# Fitting a minibinder to a hemerythrin-like domain

The surface this binder covers is mostly helical, with a nonpolar middle, charged edges and a loop along one side. It belongs to a hemerythrin-like domain-containing protein from Rhodospirillales.

Target sequence: MTTPEPKSEAGLAIGAAEIDREHTLQLDLLDRFATQLGAGADQETLAATLDQLVDFTKMHFASEEALMRLYGYERFAAHVAQHEETVERIDALRDACEAGAEDLTAETLAHLRHWLVEHIRYADRAFGRFLVGVRDAGGEGLLPPRFDT

Starting binder, 63 residues: MRRLFERLLRMLPNMPRPDRFKPFRMFRDYVDEILDDKGRDLSDEDKEEIVGDFIILKRYIFQ

The binder's second and third helices lie across target F56, M59, A66, L67 and L70, with salt bridges to target E18, E22 and R69. All structures and binding outcomes here come from computation, and none has been measured. Each candidate is made from, and compared with, the best design so far, called the parent sequence.

## The faces of helices 2 and 3

Could D32T+K47L+G52Q+Q63Y weaken the interaction with the target? Yes, the prediction is that it does. In the parent sequence, binder D32 pairs with target R69, and binder K47 lies against target L70 and Y71. Threonine cannot supply the charge for that pair, but the candidate has no reliable placement, so the cause stays uncertain.

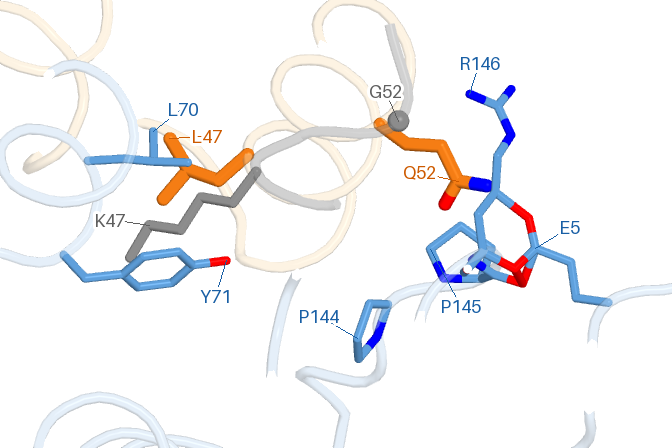
K47L and G52Q overlaid on the earlier pose near target L70, Y71 and P144, with old side chains gray, new ones orange and target residues blue. Only one of the repeated predictions is pictured each time, with dashes for its possible hydrogen bonds; the text goes by what most predictions agree on, which may be fewer bonds.

Can K58R+F62W out-bind the parent sequence? No, it is predicted to fall short. Binder K58 forms a salt bridge with target E22 and a hydrogen bond with target S63, while binder F62 rests on target F56 and M59. Both replacements keep the general chemistry but add bulk, which may fit poorly; the model finds no convincing arrangement.

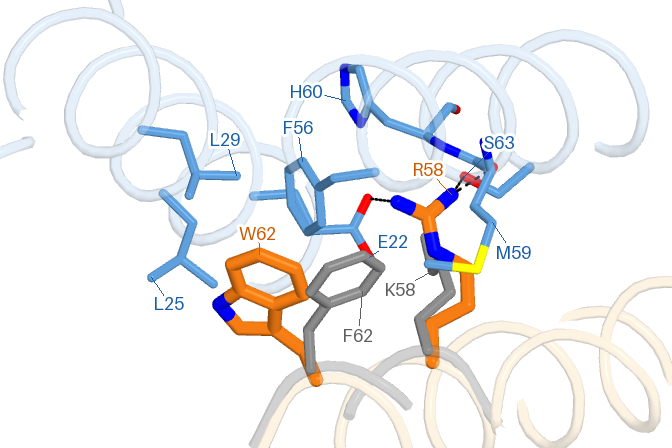
K58R and F62W among target E22, F56, M59 and S63.

Does R25F+G52E hold onto the target as well as before? Yes, and in the model even better. Binder R25 had no stable contact, whereas phenylalanine settles against target K58 and M59. Binder E52 only grazes target P144. As the binder shifts, its V51 reaches target Y71 and its F62 reaches target L25. The added ring is the likelier contributor, though it is not tested alone. This becomes the parent sequence.

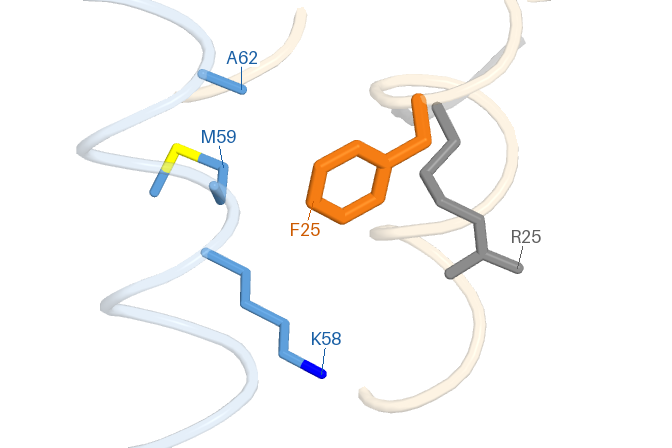
R25F beside target K58, M59 and A62.

Suppose we claim that D32W+V51M and the parent sequence bind about equally: true or false? False; the candidate is predicted to bind far worse. Tryptophan removes the charge facing target R69, and methionine lengthens binder V51, which sat among target L67, Y71 and P144. Either could be disruptive, but no dependable pose emerges to show how.

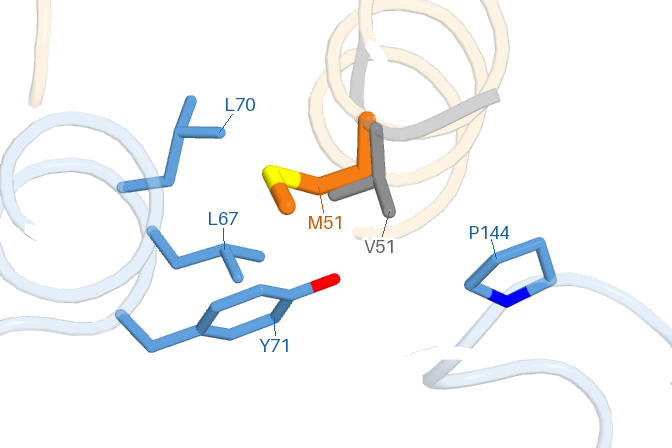
V51M overlaid on the earlier pose, with target L67, Y71 and P144.

Should F21Y+L42W+K47G+K58Q count as a gain in binding? No, it loses predicted binding. Binder Y21 keeps the old ring's contacts, and W42 finds target F147 in a shifted pose. However, binder G47 gives up target L70 and Y71, and Q58 trades lysine's bonds to target E22 and S63 for a backbone hydrogen bond to target E18. These losses plausibly outweigh the gains.

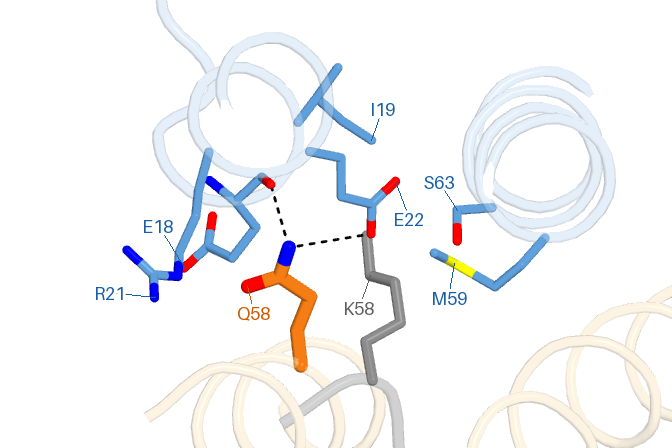
K58Q near target E18, E22 and S63.

## The patches around target M59 and L70

Where does F25L+I50H stand relative to the parent sequence? Far behind in predicted binding. Leucine at binder position 25 fails to keep the ring's contacts with target K58 and M59, and the more polar histidine at 50 leaves target L70. The binder moves, also losing touch with target L25 and Y71. Both replacements seem to remove useful nonpolar packing.

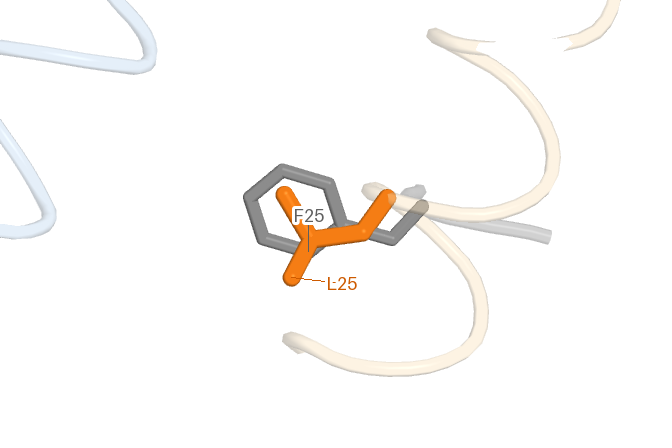
F25L with the old binder overlaid on the new pose, where no target residue is near enough to draw.

Could F25R+L35F+D44E+E48I weaken the interaction? Yes, and the computed loss is large. Binder F35 still meets target R69 and L70, but R25 loses target K58 and M59, while E44 and I48 both let go of the loop around target L142. The pose changes, perhaps because two separate areas lose support together.

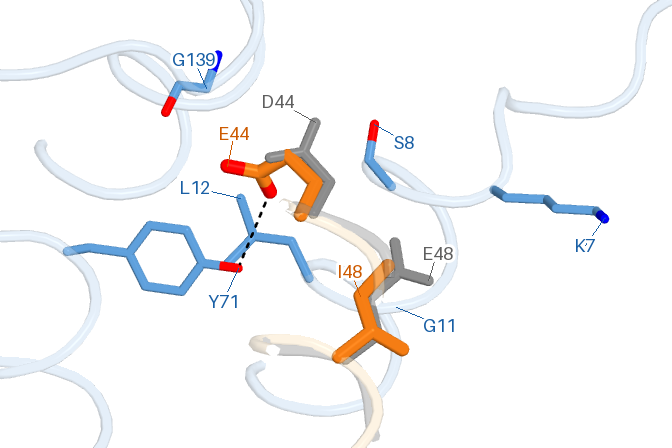
E48I and D44E, with the old binder overlaid on the new pose, near target K7, S8, Y71 and G139.

Can L42F+V51L out-bind the parent sequence? No, it falls short in the model. Binder F42 makes fuller contact with target L70 than leucine did. Binder L51 keeps target L67 but exchanges target Y71 and P144 for G11 and G15. Compact valine may suit this space better, although the paired replacement prevents a firm conclusion.

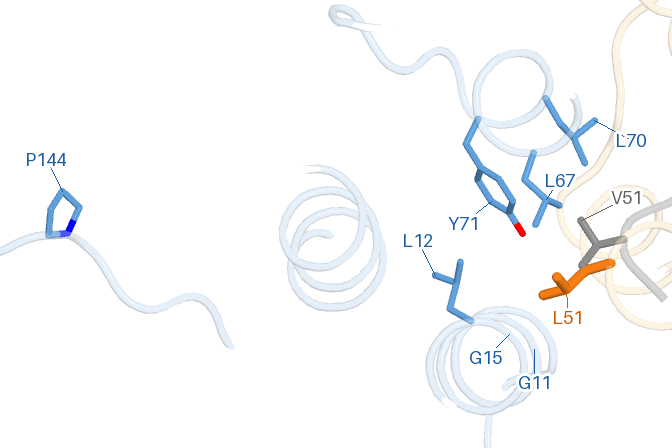
V51L among target G11, G15, L67, Y71 and P144.

Does D36F+I50L hold on as well as before? No, its predicted grip is weaker. Binder L50 touches target L70, as isoleucine did. Binder F36, however, gives up aspartate's salt bridge with target R69 and finds nothing in return. That is the visible loss, but the altered side-chain shape at 50 could also matter.

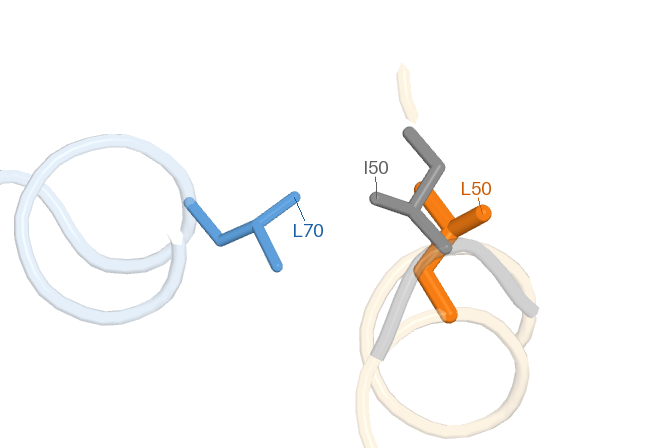
I50L next to target L70.

True or false: R28L+L35V binds about as well as the parent sequence? False; it is expected to bind worse. Binder position 28 still touches target A62, and 35 still touches target R69 and L70. Elsewhere, binder F21, F24 and F62 each lose a contact, while D32 and F54 each gain one. The replaced residues' own contacts do not explain the decline.

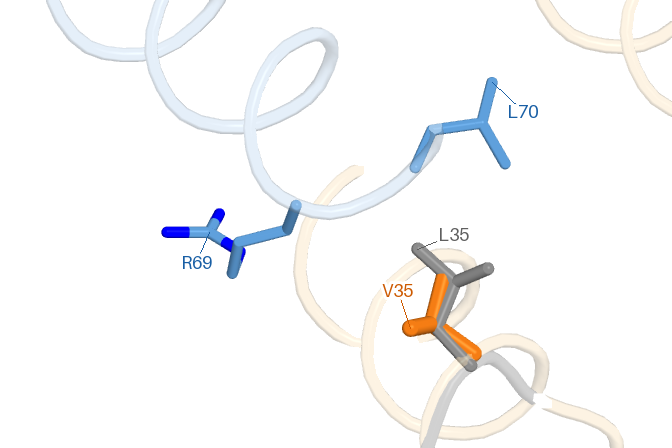
L35V by target R69 and L70, with the old binder overlaid on the new pose.

## The length of helix 3 and its neighbor

Should D44R+E52T+F54M+F62M count as a gain in binding? Yes, the model predicts a gain. Binder R44 exchanges aspartate's contact with target L142 for a hydrogen bond to the backbone of target G138, while T52 only brushes target P144. Binder M54 touches target L67 as well as A66, and M62 keeps target F56 and M59 but loses target L25. Flexible methionines may fit more easily than rigid rings, though credit cannot be divided. All four replacements enter the parent sequence.

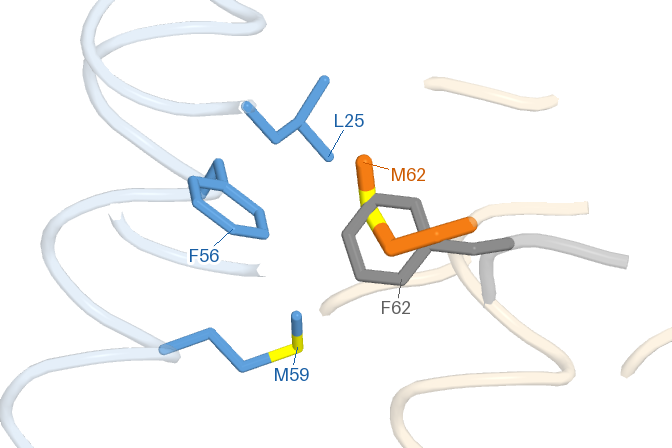
F62M near target L25, F56 and M59.

Where does P18A+F25L+D36E+L42H stand against the parent sequence? Its computed binding is far behind. Binder L25 again makes no lasting contact where phenylalanine covered target K58, M59 and A62. Binder E36 loses the salt bridge to target R69, and A18 and H42 shed faint contacts. The repeated failure of leucine to engage suggests that position 25 needs the ring's reach.

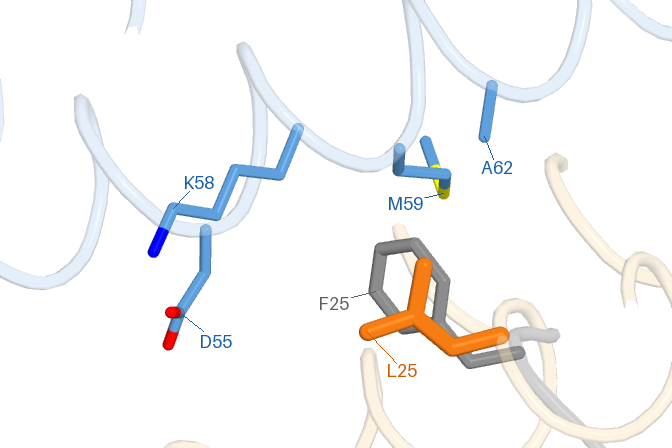
F25L near target K58, M59 and A62.

Could D36E+R44N weaken the interaction? That seems unlikely, as predicted binding stays similar. Yet binder E36 loses the salt bridge with target R69, and N44 loses the hydrogen bond to target G138. These peripheral bonds may be worth little, since water competes well for exposed polar groups. This also casts doubt on the lost bridge as the reason D36F+I50L declined. The parent sequence keeps D36 and R44.

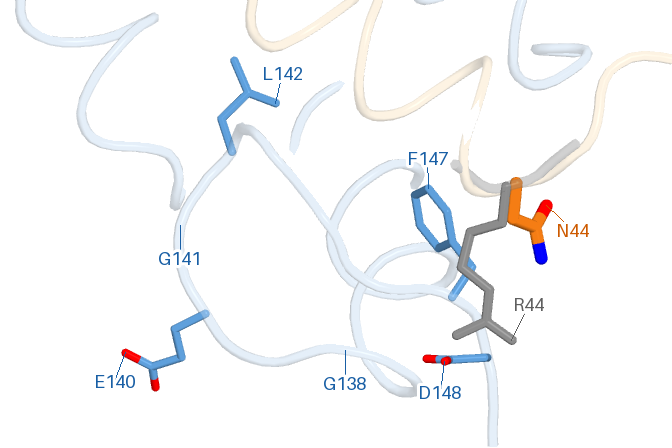
R44N beside target G138, G141 and L142.

Can F24L+L35G out-bind the parent sequence? No, it is predicted to fall far short. Binder L24 keeps target M59 but loses target A62 and S63. Binder G35, with no side chain, leaves target L70 and scarcely reaches target R69. The binder shifts and its F25 loses target M59. Reduced packing is a plausible cause, and glycine may also destabilize the helix.

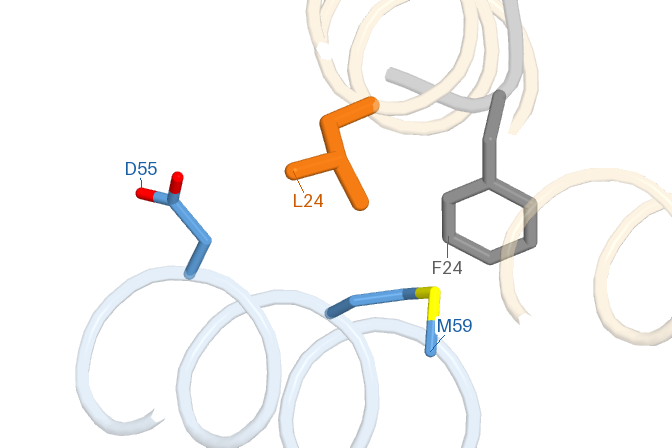
F24L near target D55 and M59, with the old binder overlaid on the new pose.

## The rim of the interface

Does L35I+T52A+M54F+M62F hold on as well as before? No, the model has it holding less well. Binder I35 and F62 keep their predecessors' partners, A52 loses a faint contact, and F54 retains target A66 but drops target L67. With the pose shifted, binder I61 leaves target M59. This fits a preference for the methionines without isolating it.

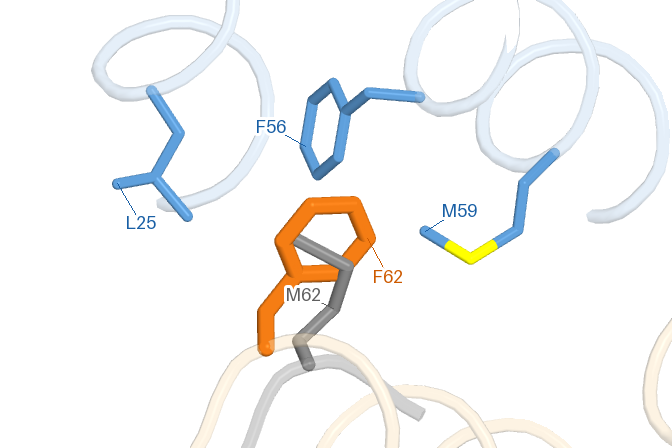
M62F beside target L25, F56 and M59.

True or false: F21K+T52E and the parent sequence bind about equally? False; the candidate is predicted to bind better. Binder K21 gives up the ring's contacts with target F56 and M59 but forms a salt bridge with target D55. Binder E52 pairs with target R146, and R44 now bonds to the backbone of target G141. Matching charges on both sides probably helps, although E52 made no such bridge in an earlier background. This becomes the parent sequence.

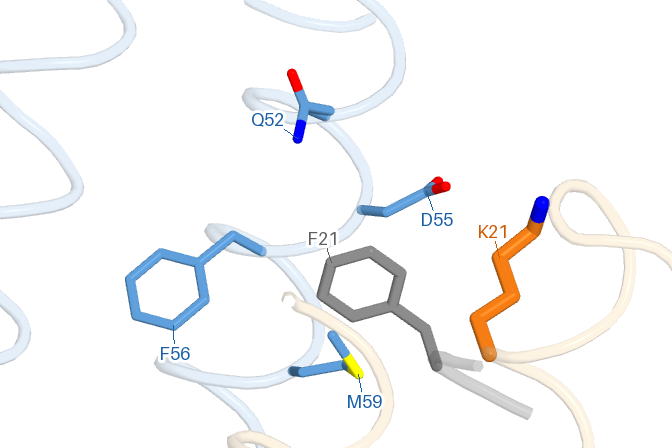
F21K near target D55, F56 and M59.

Should L35W+R44K+R59Q+M62E count as a gain in binding? No, it suffers a large predicted loss. Binder W35 loses target L70, K44 loses the hydrogen bond to target G141, and Q59 loses the salt bridge with target E18. Binder E62 leaves target M59 and brings negative charge close to target E18 and E22, which probably repel it. Binder K47 also comes away from target L70 and Y71.

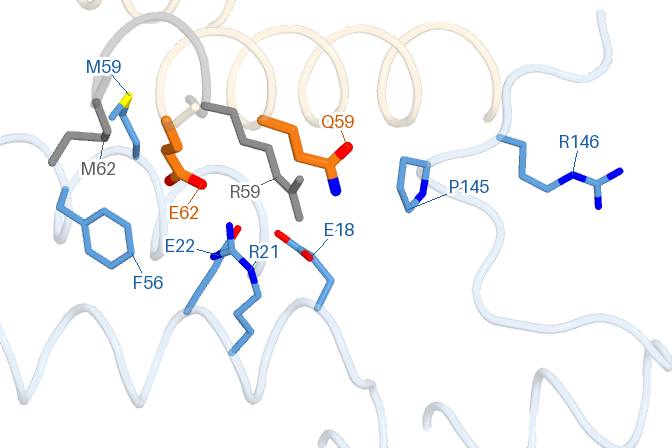
M62E and R59Q near target E18, E22, F56 and M59.

## The whole interface

The best design carries F21K+R25F+D44R+G52E+F54M+F62M. Its predicted binding is far better than the starting binder's, and its interface is modelled with confidence.

Final binder: MRRLFERLLRMLPNMPRPDRKKPFFMFRDYVDEILDDKGRDLSREDKEEIVEDMIILKRYIMQ

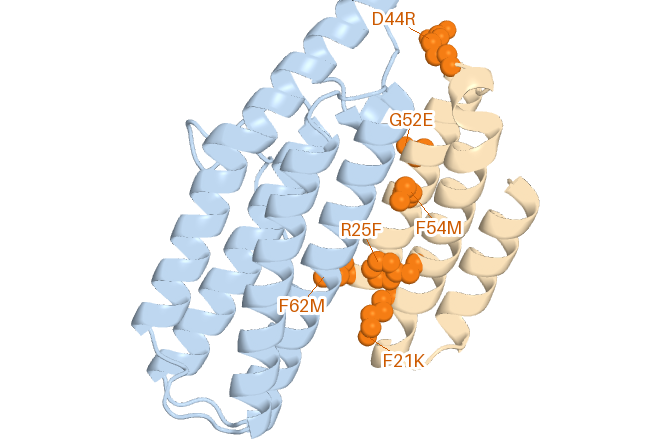
The final complex, with the target pale blue, the binder pale orange and side chains that differ from the start as orange spheres.

What does this target want from a binder? The predictions favor nonpolar cover over target M59 and its neighbors, with phenylalanines at binder positions 24 and 25 and methionines at 54 and 62. They favor binder L35 and I50 against target L70, a compact valine at 51, and binder K47 and E48 lying against target Y71 and L142, respectively.

Around this middle, they favor complementary charges: binder K21 with target D55, binder D32 with target R69, binder E52 with target R146, and binder K58 and R59 with target E22 and E18. The polar bonds from binder positions 36 and 44 appear more dispensable.

Because replacements always come in groups, these preferences remain inferences. The predictions argue against giving up the rings at binder positions 24 and 25, exchanging leucine at 35 or lysine at 58, enlarging 51, and placing an acid at 62 beside the target's glutamates.